# Mutations of a minibinder against the GAT domain of TOM1-like protein 2

The binder covered a surface formed by two helices of the GAT domain of TOM1-like protein 2 from Arabidopsis thaliana. Leucine, isoleucine and methionine side chains lay there among serines and an asparagine, with acidic residues and a lysine close by. The binder, a 90-residue miniprotein, faced this surface with its second and third helices and its C-terminal loop. All structures and changes in binding described here were predicted by computer, and none was measured experimentally.

Target sequence: LSIKDKKEQIEITRNSLELLSSMLNTEGKPNHTEDDLTVSLMEKCKQSQPLIQMIIESTTDDEGVLFEALHLNDELQQVLSSYKKPDE

Starting binder sequence: SSGLSKKEIEEELMRAIGRSMAAALEAVDDDEGASGAEKREKKRIYRGLADLFMERARRTFAGIPDDDIDEAERAFRKFRDAAEFRFFPV

In silico complex, binder last:
Amino acid sequence: LSIKDKKEQIEITRNSLELLSSMLNTEGKPNHTEDDLTVSLMEKCKQSQPLIQMIIESTTDDEGVLFEALHLNDELQQVLSSYKKPDE
Amino acid sequence: SSGLSKKEIEEELMRAIGRSMAAALEAVDDDEGASGAEKREKKRIYRGLADLFMERARRTFAGIPDDDIDEAERAFRKFRDAAEFRFFPV
């Protein structure tokens, strides 16, 4: 995975997570986890975690990319663990 | 994107979501391991997701002042990337 591809994956994941976070925290209701879009976006972000972890593990020569991936991984865990999928 | 109105940025976002959906539908058709029924169901899911993203995007843009182009461009990037369907397994 090239450094350009790593930066693209990081940006896509960060922007997806920012949208998810805004949906979880807005509209006067604290828990929108039953919304079909919110559920789908949470799943996308969960599936991005191993990709971000692979970037962390494979990036030895670019401190900026490594730092961004580590921070994003931490943010992913915080957002996803703070908001639960409703049980059916 | 430079020099676009809020309305033009929103319209470009709808087209970007549509292109991402079209690419996902094409990938579904190309899956040699999936039955016709499986392909139809996956396509229905992707079309539904695109509709949900477009509807949410319209609500978001309605809340952005017409002259706040920076906010419109930030919203465009968030939705474009979130609606990248190659990362939505179905």

Each mutant was made from, and compared with, the best design up to that point, called the template.

## F85L

F85L was predicted to impair binding severely. F85, in binder helix 3, had no consistent contact with the target, yet with leucine in its place the binder could not be docked reliably. The contacts did not explain the loss.

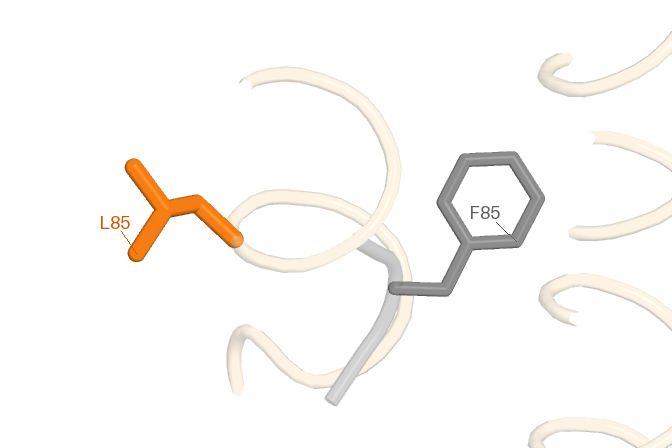
The F85L site, with the old side chain in gray and the new one in orange; target residues, blue in close-ups, are too distant to appear here. These views use one predicted model apiece and draw its polar contacts as dashes; the text goes by what most predictions agree on, which may be fewer bonds.

## K78I

Predicted affinity was much lower with K78I. The lysine, in binder helix 3, had rested against target E18, whereas the mutant had no well-defined binding position. A positive charge near that glutamate may have helped to orient the starting design, although no salt bridge was seen.

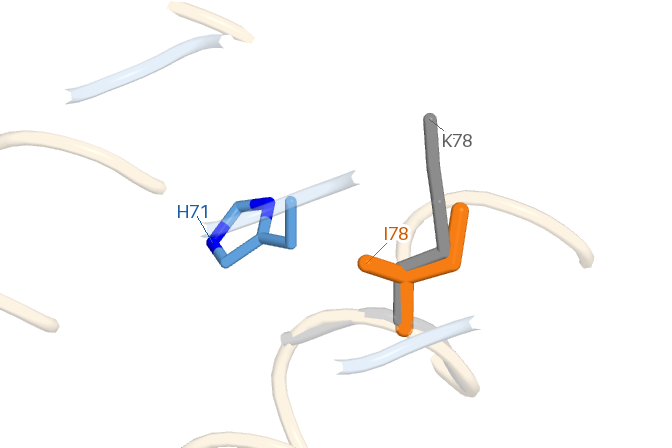
The K78I mutation, shown with target H71.

## M54R

The M54R mutant ranked about level with the template and was not retained. Neither side chain at this helix 2 position engaged the target consistently. Nearby, binder R56 gained a hydrogen bond to target T26, and binder R56 and R59 formed salt bridges with target D35. Such polar pairs compete with water, which may be why they brought no net benefit.

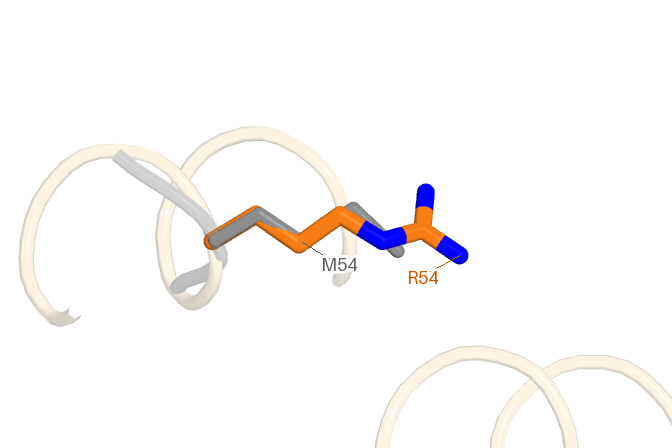
The M54R site, with no target residue near enough to be drawn.

## F88A

F88A gave a far poorer predicted binder. From the binder's C-terminal loop, F88 had lain against target S40, L41 and K44, and without its ring no dependable complex emerged. The starting design probably relied on this side chain to cover the patch around target L41.

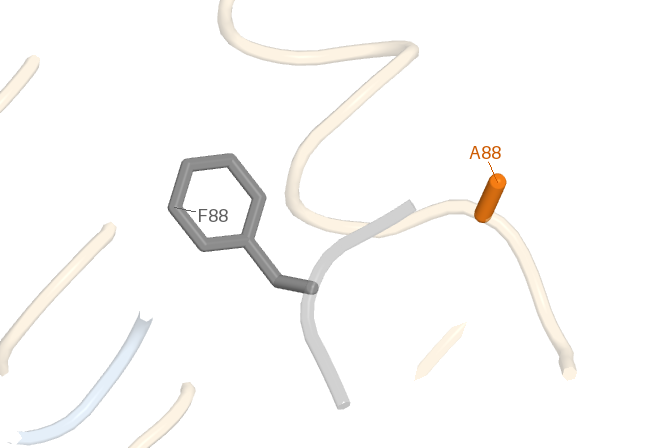
The F88A site, with no target residue within drawing distance.

## I45H, F85L and R86L

Together, I45H, F85L and R86L were predicted to improve binding greatly, and this mutant became the template. In binder helix 3, R86 had formed a salt bridge with target E8, whereas L86 sat against target S40 and L41. Binder positions 85 and 45 had lacked lasting contacts, but L85 now met target K44, and H45, in helix 2, grazed target S40. Other contacts shifted too: the backbone hydrogen bond with target K44 passed from binder D81 to F88, and binder E84 came near the like-charged target E8.

The change of partners suggested that helix 3 had resettled, bringing a leucine onto the nonpolar side chain of target L41. No mutation could be credited individually, but F85L, damaging alone, was evidently acceptable in this company.

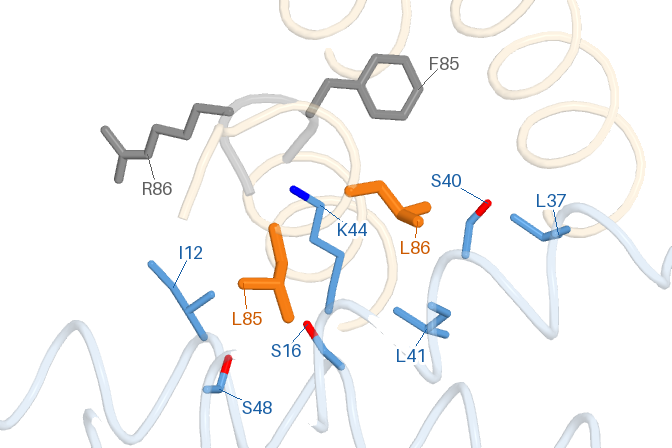
R86L and F85L, with target I12, S16, L37, S40, L41, K44 and S48.

## V90H

V90H left predicted affinity essentially unchanged, and the template was kept. The binder's terminal valine had leaned on target Q47, while histidine only brushed target K44. Binder L85 gained contact with target I12, and binder F88 lost its backbone hydrogen bond. The end of the chain appeared to contribute little.

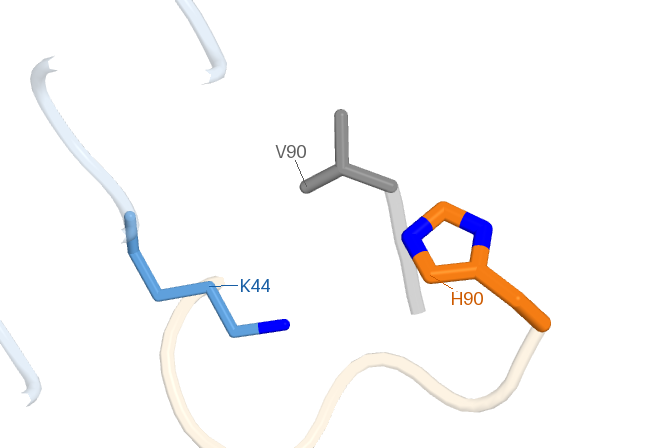
V90H beside target K44.

## L86W

The L86W mutant ranked far lower. Binder L86 had fitted against target S40 and L41, but with tryptophan there the complex could not be modelled with confidence. Since both residues are hydrophobic, size or shape was the likely problem: the rigid indole may not fit where the helices approach each other.

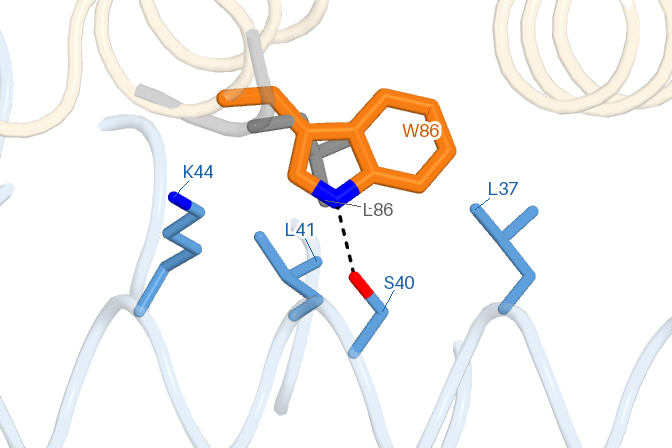
L86W, with target L37, S40, L41 and K44.

## F53L

F53L produced a better predicted binder and was carried forward. In binder helix 2, phenylalanine had touched target L19 and L37, and leucine kept only the latter contact. In helix 3, binder D81 gained a backbone hydrogen bond with target S16 and binder L85 reached target I12, while binder K78 and A82 drew away from target N15 and S16, respectively. The smaller side chain may have let the neighbouring helix seat more favorably.

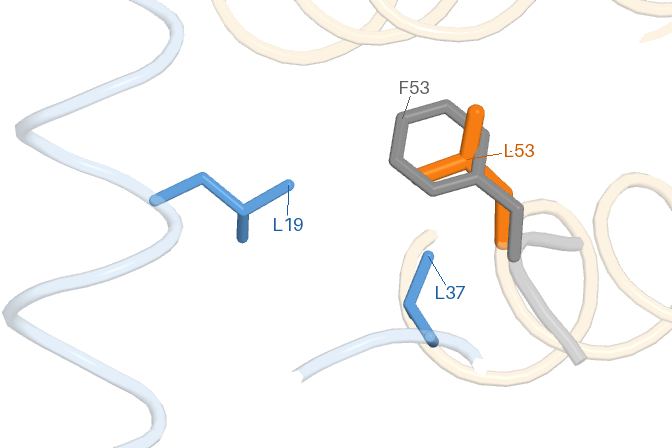
F53L, with target L19 and L37.

## R59V, K78I and V90N

The combination of R59V, K78I and V90N was expected to help slightly, and it became the template. R59V removed a salt bridge from binder helix 2 to target E34, and binder R56 lost its bridge to the same residue. Binder I78 kept the lysine's contacts with target E18 and L19 and added N15, while binder N90 left target Q47 and skimmed L51. Binder H45 also gained a hydrogen bond to target D36.

Isoleucine plausibly suited the nonpolar surface of target L19, although its contribution was not isolated. Its acceptance here, after the large loss on the starting design, suggested that its effect depended on the surrounding residues.

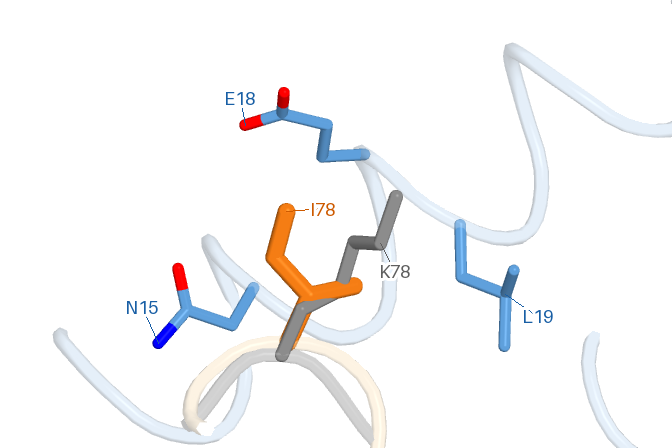
K78I, with target N15, E18 and L19.

## H45L

H45L made no appreciable difference to predicted binding and was not adopted. Leucine gave up the histidine's hydrogen bond to target D36 and found no regular partner, while binder L85 picked up a contact with target C45. The hydrogen bond therefore seemed dispensable.

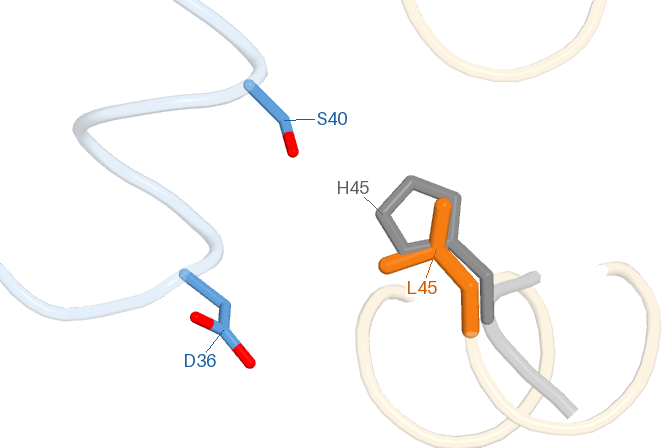
Binder mutation H45L, with target D36 and S40.

## I78Q, A82Y and P89Y

With I78Q, A82Y and P89Y, predicted affinity was far lower. Binder I78 had covered target N15, E18 and L19, binder A82 had lain just within reach of target S16, L19 and L41, and binder P89 had lightly touched target K44. The mutant had no reliable docking arrangement. Tyrosine may have overfilled the space at position 82, or glutamine may have weakened nonpolar packing, but the effects could not be separated.

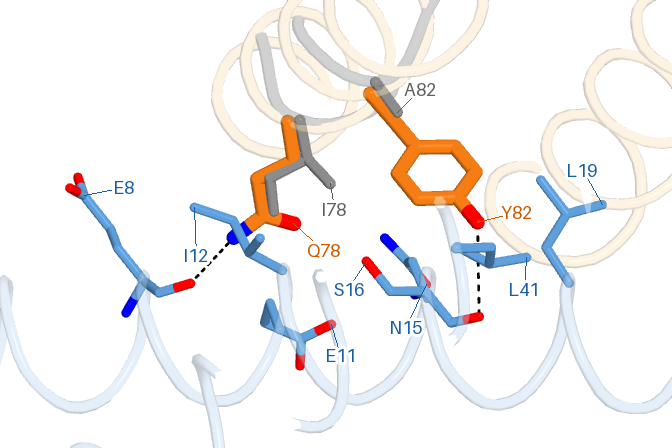
I78Q and A82Y, with target E8, E11, I12, N15, S16, L19 and L41.

## D81I, L85Q and N90Q

A mutant carrying D81I, L85Q and N90Q ranked far below the template. Binder I81 still touched target I12 and N15 and avoided the aspartate's like-charge pairing with target E11, but the hydrogen bonds with target N15 and S16 disappeared. Binder Q85 stayed against target I12 and K44, exchanging its S16 contact for a backbone hydrogen bond with K44, and binder Q90 had no persistent partner. Binder I78 also lost contact with target L19. Both the missing hydrogen bonds and a polar amide beside target I12 were plausible causes.

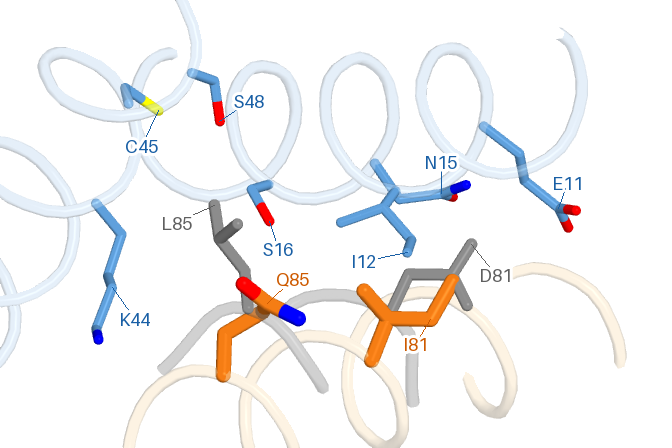
D81I and L85Q, with target E11, I12, N15, S16, K44, C45 and S48.

## L52W, L53V and D81Y

L52W, L53V and D81Y were jointly expected to hurt binding badly. Both binder leucines had rested on target L37, with L52 also meeting target D36, and binder D81 had been hydrogen-bonded to target N15 and S16. No trustworthy complex was obtained for the mutant. Crowding by the new rings or loss of the aspartate's bonds could have been responsible, as could the shorter reach of valine.

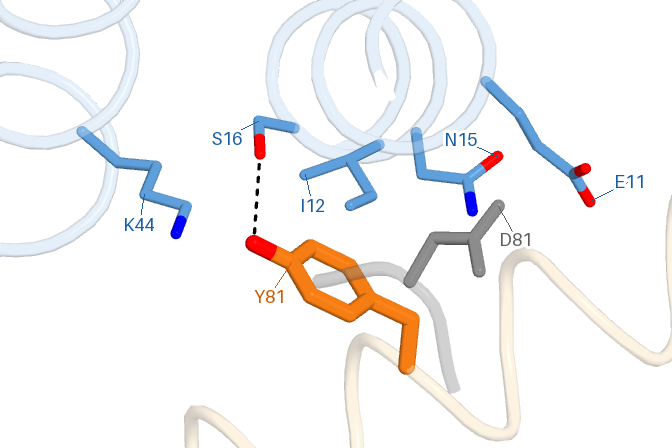
D81Y, with target E11, I12, N15, S16 and K44.

## L52K, E84R and F88A

Predicted affinity stayed about the same with L52K, E84R and F88A, so the template stood. Binder K52 formed salt bridges with target D35 and D36 while still touching L37, and binder R84 lay against target I12 as the glutamate had. Binder F88 no longer had a stable contact in this template, and A88 made a backbone hydrogen bond with target K44. The ring had perhaps become expendable because binder L86 now covered target S40 and L41, although compensation by the other mutations remained possible.

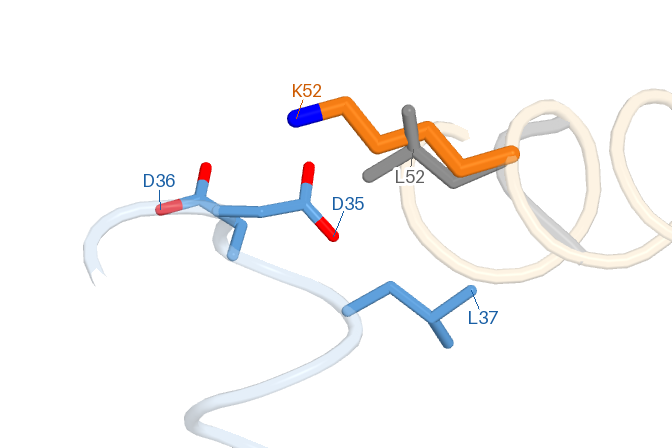
L52K, with target D35, D36 and L37.

## D81W, A82Q and P89Q

Combining D81W, A82Q and P89Q made a much poorer predicted binder. These mutations replaced the binder's hydrogen-bonding aspartate and two small residues at the limit of contact with the target, and the binder's placement became uncertain. Added bulk at positions 81 and 82 may have held helix 3 away from the target, but no single mutation could be blamed.

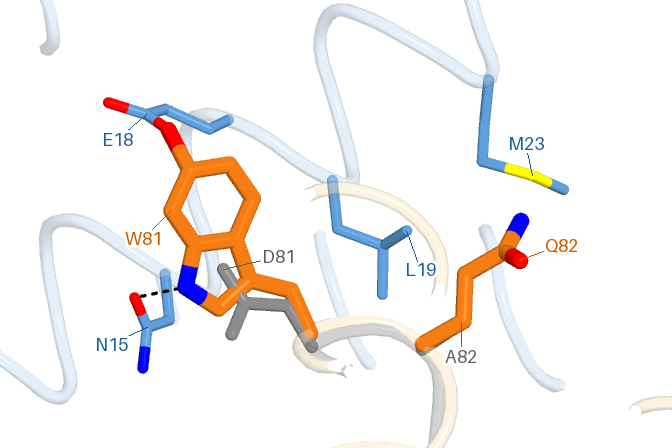
D81W and A82Q, with target N15, E18, L19 and M23.

## L52K

On its own, L52K ranked alongside the template and was not kept. Like the leucine, the lysine touched target L37, presumably through its aliphatic stem, and it traded contact with target D36 for a salt bridge to D35. Binder H45 switched its hydrogen bond from target D36 to S40. Charge pairing at this acidic edge again brought no predicted advantage.

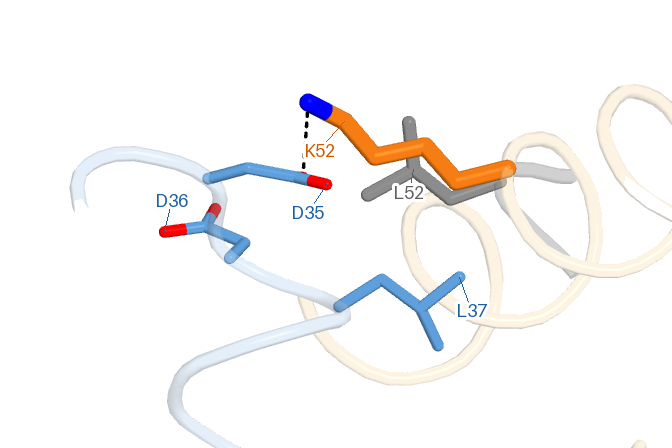
The single mutation L52K, with target D35, D36 and L37.

## The highest-ranked design and the preferences of the target

The best design carried I45H, F53L, R59V, K78I, F85L, R86L and V90N. It ranked far higher than the start, and its interface was predicted with confidence.

Final binder sequence: SSGLSKKEIEEELMRAIGRSMAAALEAVDDDEGASGAEKREKKRHYRGLADLLMERARVTFAGIPDDDIDEAERAFRIFRDAAELLFFPN

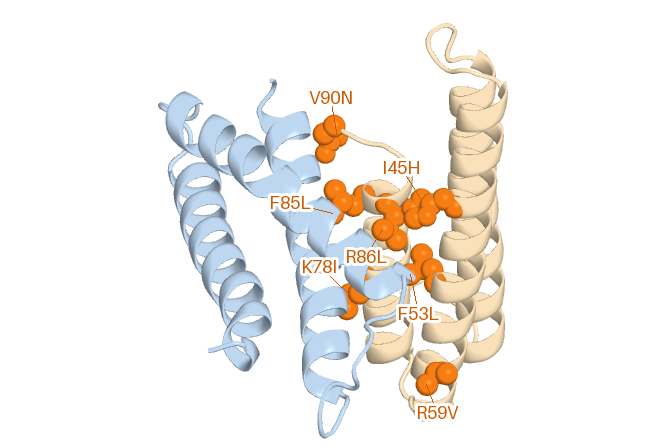
The whole final complex, with the target in pale blue, the binder in pale orange and the side chains that differ from the start as orange spheres.

The predictions favored an interface built largely from medium-sized aliphatic side chains. On binder helix 3, L86 covered target S40 and L41, L85 met target I12, S16 and K44, and I78 joined F79 against target L19. These residues were favored in combination, since L85 and I78 had each been predicted to hurt when introduced alone into the start. On helix 2, leucine was preferred to phenylalanine at position 53, facing target L37, while position 52 accepted leucine or lysine. Binder L49, R56, R74 and F79 also contacted the target but were never varied.

The predictions also favored keeping binder D81, hydrogen-bonded to target N15, and a small residue at position 82, although this evidence came only from combined mutations. Binder positions 45, 54 and 90 tolerated the changes tried, and extra salt bridges to target D35 and D36 offered no computed gain. The changes to avoid were tryptophan at binder position 86, loss of F88 before another residue covered target L41 and, less certainly, bulky side chains at binder positions 81 and 82 or a polar one at 85.